Designing a minibinder against a bacterial DUF2190 family protein

A histidine near the end of the target chain, the only one in the binding site, lies at the edge of a surface built largely from strands. The target is a bacterial DUF2190 family protein, and the binder is an 83-residue miniprotein that meets it with three helices and a long loop.

Target sequence: MSQATAGTLDITFKAGADLTNFKYHFVKLDGSGGVVSCGVAKELSIGILQNAPAEGKAARVRLLGTSKLVMGGACSENALLTPDVNGHGVLANTDKDYVGAIALEASGGADEIIEVLITKLHLIVSA

Starting binder: SNESIVKAVLENNREMVEGFKKLFAKKGIPIEDEEEEEEDAEASEEAVKIIQKLEEVQEEAYQNGNPGSAQKAMLKVIKQLLS

Every structure and binding outcome here is computed, not measured. Each step makes one or more substitutions in the parent, meaning the best binder so far.

1. Q: Is binding to the target enhanced by E32Y? A: No, it is predicted to be diminished. The binder's loop residue E32 pairs its backbone with target D10, hydrogen-bonds to T12 and touches I11 and R60. Tyrosine keeps the backbone pairing and the R60 contact but loses I11 and T12, while binder D33 loses its hydrogen bond to R60. Glutamate probably helps hold the loop against this strand.

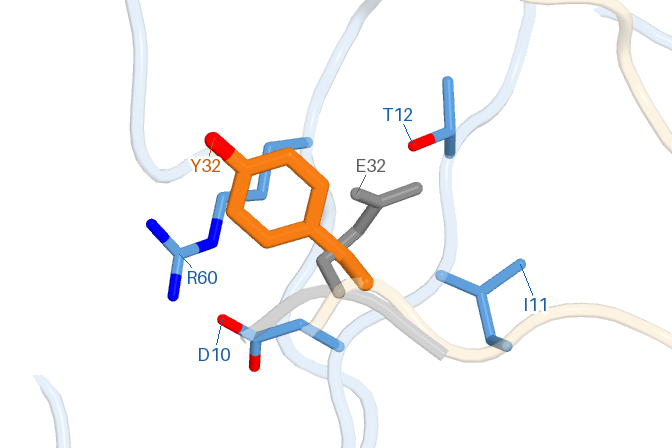
E32Y, with the old side chain gray, the new one orange, and target D10, I11, T12 and R60 blue. Here and below, any dashes link polar atoms that lie close in one sampled model; some don't hold up in repeat predictions, and the text doesn't count them.

2. Q: Suppose someone swapped in N2K, L10P and I29D. Would that be an upgrade for binding? A: No, a large predicted downgrade. In the parent, N2 hydrogen-bonds to the backbone of target N78, L10 rests on target L117, and I29 grazes target I11. The variant cannot be placed reliably. Proline may disrupt the first helix, but its effect is not separated from the others.

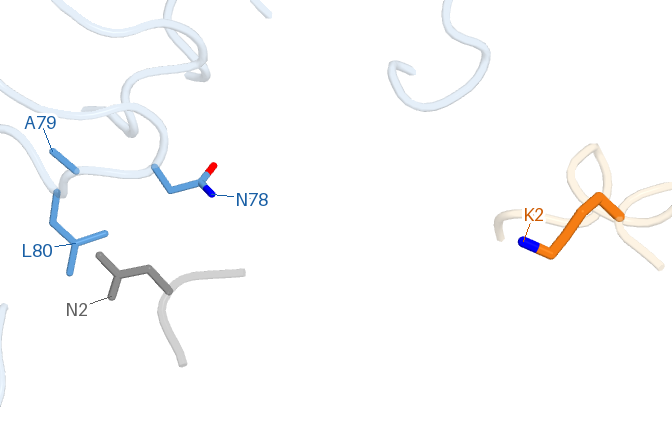
N2K, laid onto the parent's pose, beside target N78, A79 and L80.

3. Q: Are E42H and Y62E likely to be harmful to binding? A: Yes, they are predicted to be very harmful. Binder E42 only brushes target T12, whereas Y62, on the second helix, lies against target K96 and H122. With both replaced, no convincing complex emerges. Losing the aromatic ring is a plausible cause, though either substitution could contribute.

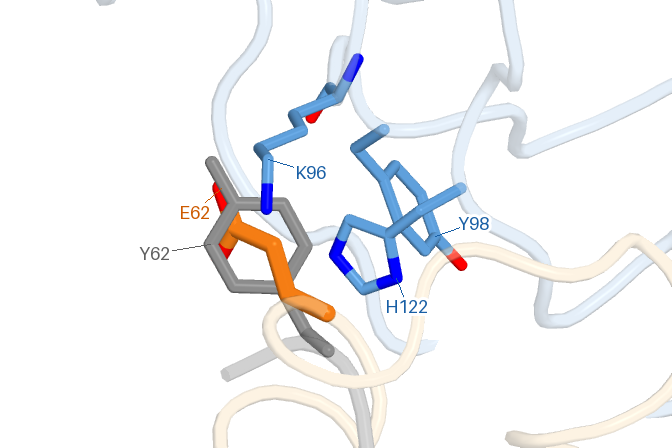
Y62E with target K96, Y98 and H122.

4. Q: Does the variant with E42Q and Y62D retain less affinity than the parent? A: Yes, it is computed to retain less. Binder Q42 still just skims target T12. The short D62 hydrogen-bonds to target H122 but no longer reaches K96, and binder A41 and A43 slip away from target T12 and K14, respectively. The new bond apparently does not repay the lost packing.

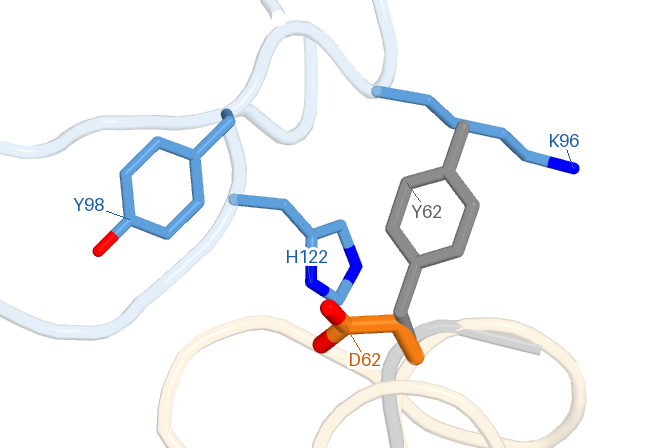
Y62D alongside target K96, Y98 and H122.

5. Q: Tighter or looser binding after P67H? A: Looser, by prediction. P67, in the binder's third helix, touches target I124. Histidine keeps that contact, adds L121 and H122, and hydrogen-bonds to the H122 backbone, while contacts elsewhere are both gained and lost. These changes do not readily explain the result; perhaps proline's rigidity helps start the helix.

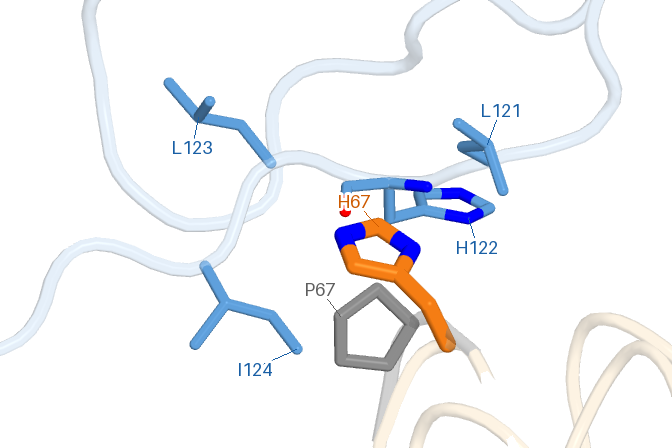
P67H beside target L121, H122, L123 and I124.

6. Q: Is binding enhanced by V48D together with E55K? A: No, predicted binding is greatly diminished. On the parent's second helix, V48 nestles against target F13, L29 and G33, and E55 leans on target L44. The variant finds no dependable binding position. Burying aspartate in a greasy patch is probably costly, although the charge reversal at 55 may also matter.

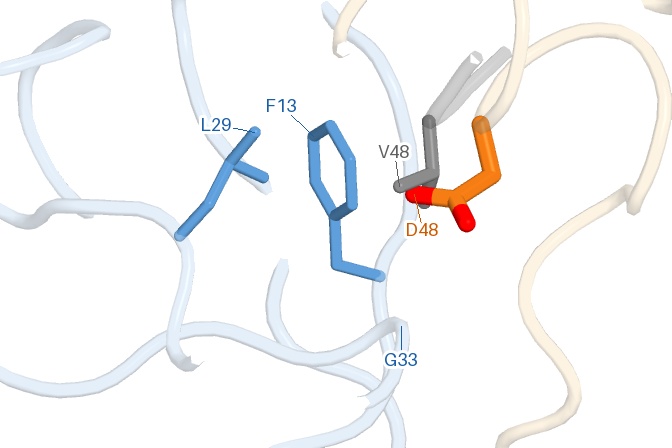
V48D with target F13, L29 and G33.

7. Q: Suppose someone swapped in Q58D. Would that be an upgrade? A: No, a modelled downgrade. Q58, on the binder's second helix, lies along target K120. Aspartate gives up that contact and hydrogen-bonds to target H122 instead. An acid near a lysine might look attractive, but no salt bridge appears, and glutamine's longer reach seems more useful.

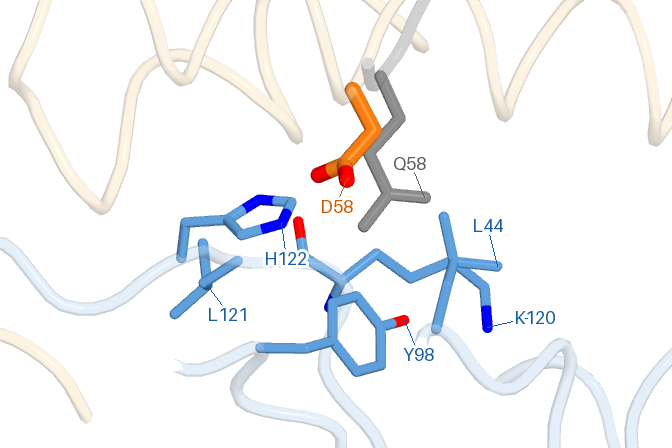
Q58D among target L44, Y98, K120, L121 and H122.

8. Q: Are R14Y and F24Y likely to harm binding? A: Yes, the predicted harm is large. Both sit in the binder's first helix, where R14 scarcely meets target A6 and F24 presses against target L9 and I11. No trustworthy arrangement is found for the variant. Tyrosine's hydroxyl may suit those nonpolar neighbours poorly, but R14Y could share the blame.

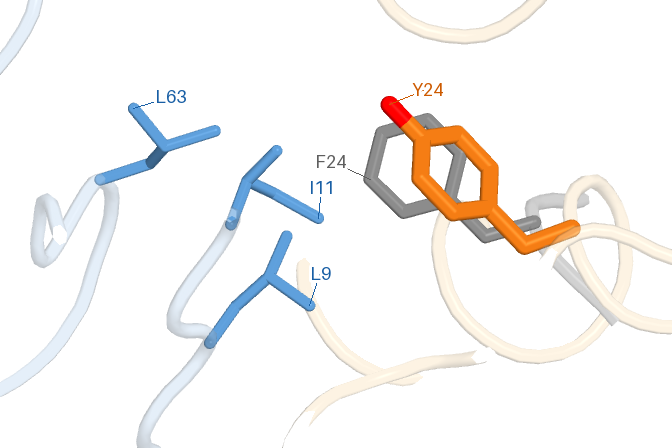
F24Y beside target L9, I11 and L63.

9. Q: Does the variant with V17I and F24V retain less affinity than the parent? A: Yes, far less is predicted. Binder V17 sits over target G7, T8 and L64, and F24 covers target L9 and I11. Changing both leaves the binder's placement uncertain. Enlarging one side chain while shrinking another on the same face may spoil the fit of the first helix.

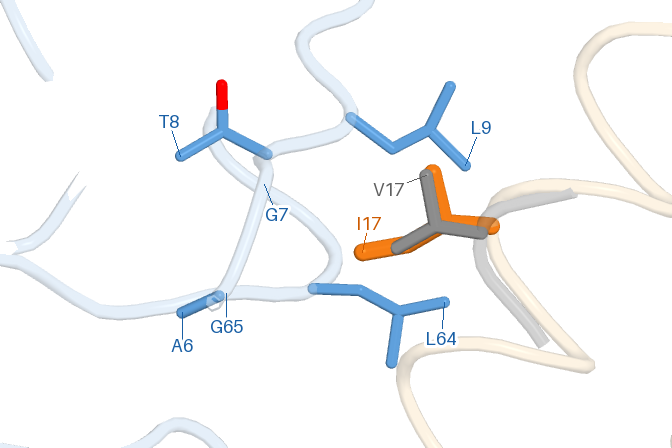
V17I with target A6 to L9, L64 and G65.

10. Q: Tighter or looser binding after L10I, E32P and A43L? A: Looser, as modelled. Binder I10 hardly reaches target L117, and L43 keeps target F13 but loses K14. Proline at 32 gives up the backbone hydrogen bond with target D10, consistent with its missing amide hydrogen, and also the bond to T12. All three positions lose something, so none can be singled out.

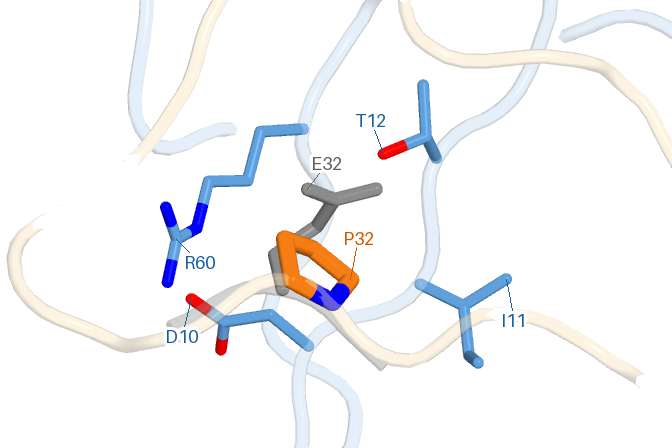
E32P alongside target D10, I11, T12 and R60.

11. Q: Is binding enhanced by Y62A? A: No, it is computed to be diminished. Alanine still touches target H122 but loses K96, and a few contacts farther away also lapse. This substitution isolates binder position 62 and, like the aspartate in step 4, suggests that a short side chain leaves useful target surface uncovered.

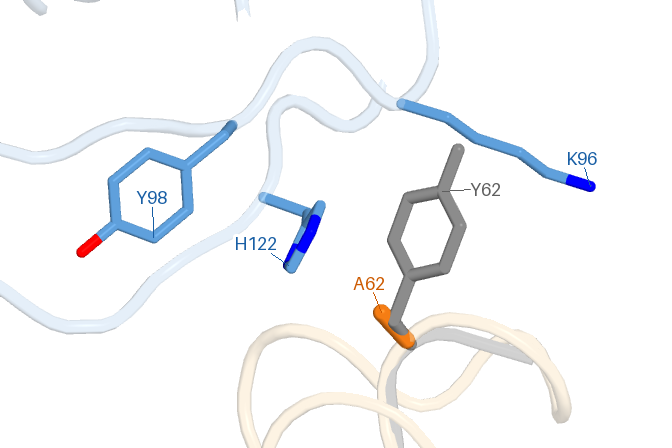
Y62A beside target K96, Y98 and H122.

12. Q: Suppose someone swapped in F24V and A61N. Would that be an upgrade? A: No, a predicted downgrade. Binder V24 falls short of target L9 and I11, while position 61 has no consistent contact before or after. Binder F20 picks up target I11 but releases L64. The missing ring is the likelier cause, though an effect of N61 on the second helix cannot be excluded.

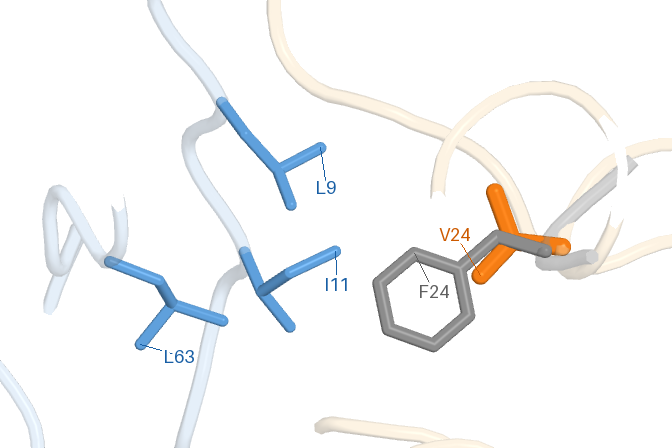
F24V with target L9, I11 and L63.

13. Q: Is L10V likely to be harmful to binding? A: Yes, harm is predicted. Binder L10 rests against target L117, which valine only grazes, as isoleucine did. Leucine branches farther from the backbone, which probably puts its bulk where the target can meet it. No substitution has been kept, so the starting binder is still the parent.

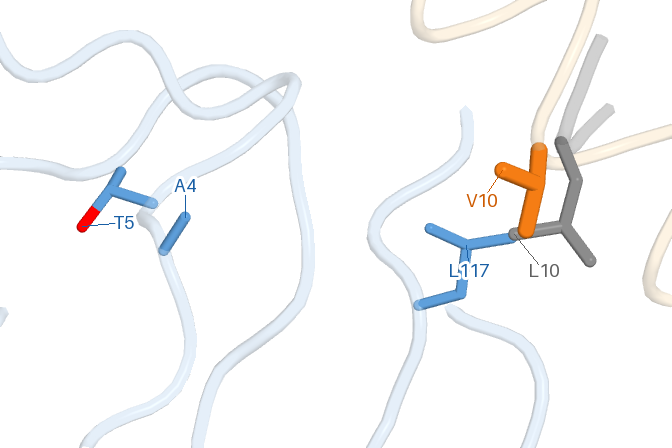
L10V near target A4, T5 and L117.

14. Q: Does the variant with N13E, V17L and I29V retain less affinity than the parent? A: No, it is predicted to hold more. Binder position 13 trades hydrogen bonds to the backbone of target G7 and G65 for packing against L117. Binder L17 keeps valine's partners and adds target A6 and L9, while binder V29 settles onto target I11. Broader nonpolar contact may explain the gain, but the credit cannot be divided. All three are carried forward.

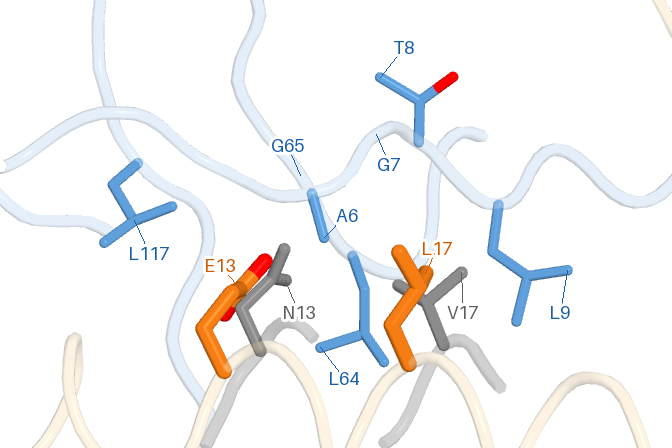
V17L and N13E with target A6 to L9, L64, G65 and L117.

15. Q: Tighter or looser binding after A41L and I51M? A: Tighter, by prediction. In the binder's loop, A41 touches only target T12, whereas leucine also reaches A58 and R60. Nearby, binder S44 gains a backbone pairing with T12, though binder E32 loses R60. Methionine at 51 meets the same target residues as isoleucine: F13, L29, I46 and L63. A better-seated loop or methionine's flexible fit could be responsible, and both substitutions join the parent.

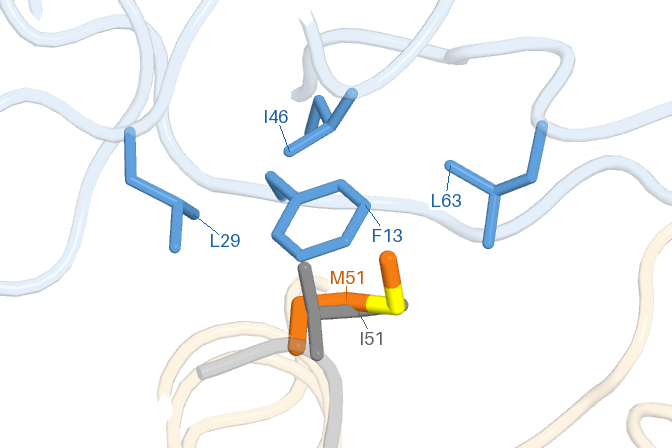
I51M among target F13, L29, I46 and L63.

16. Q: Is binding enhanced by Y62R? A: Yes, it is predicted to be enhanced. Arginine preserves tyrosine's contacts with target K96 and H122, adds Y98, and hydrogen-bonds to the K96 backbone. Its long stem and hydrogen-donating tip seem to offer what alanine and the acidic side chains could not. The substitution is kept.

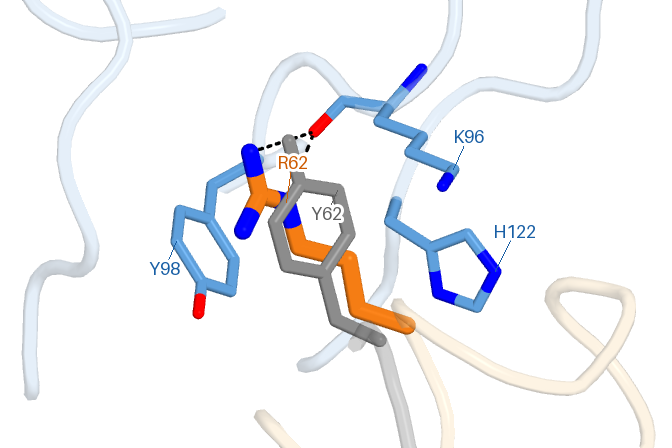
Y62R with target K96, Y98 and H122.

The best design overall carries N13E, V17L, I29V, A41L, I51M and Y62R. It is predicted to bind far better than the starting binder, and its interface is modelled with confidence.

Final binder: SNESIVKAVLENEREMLEGFKKLFAKKGVPIEDEEEEEEDLEASEEAVKIMQKLEEVQEEARQNGNPGSAQKAMLKVIKQLLS

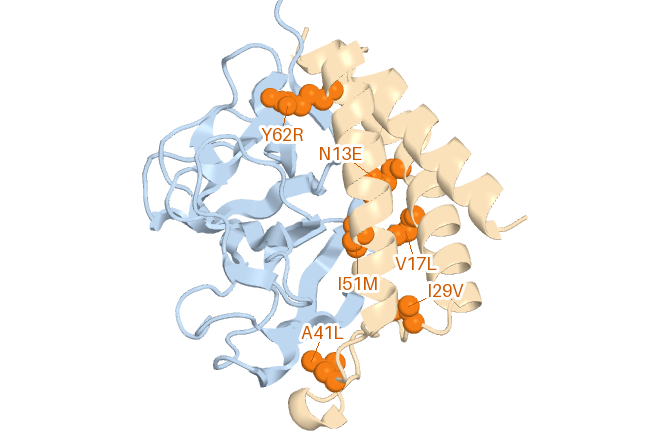
The whole final complex, with the target pale blue, the binder pale orange, and side chains that differ from the start as orange spheres.

What does this target want from a binder? Along the first helix, the predictions favor nonpolar side chains with enough reach: L17, F20 and F24 over the target patch of L9, I11, L63 and L64. They also favor keeping leucine at 10, with binder E13 lying against target L117. In the loop, they favor backbone pairing from E32 and S44 to target D10 and T12, supported by binder V29 and L41.

On the second helix, the preference is for hydrophobic V48 and M51 around target F13, glutamine over aspartate at 58, and a long hydrogen-bond donor at 62 spanning target K96, Y98 and H122. Proline is preferred to histidine at binder position 67.

The predictions argue against shortening binder positions 10, 58 or 62 and against replacing E32 with tyrosine. Less certainly, because these came with other substitutions, they disfavor proline at 10 or 32, aspartate at 48, and a smaller or more polar side chain at 24.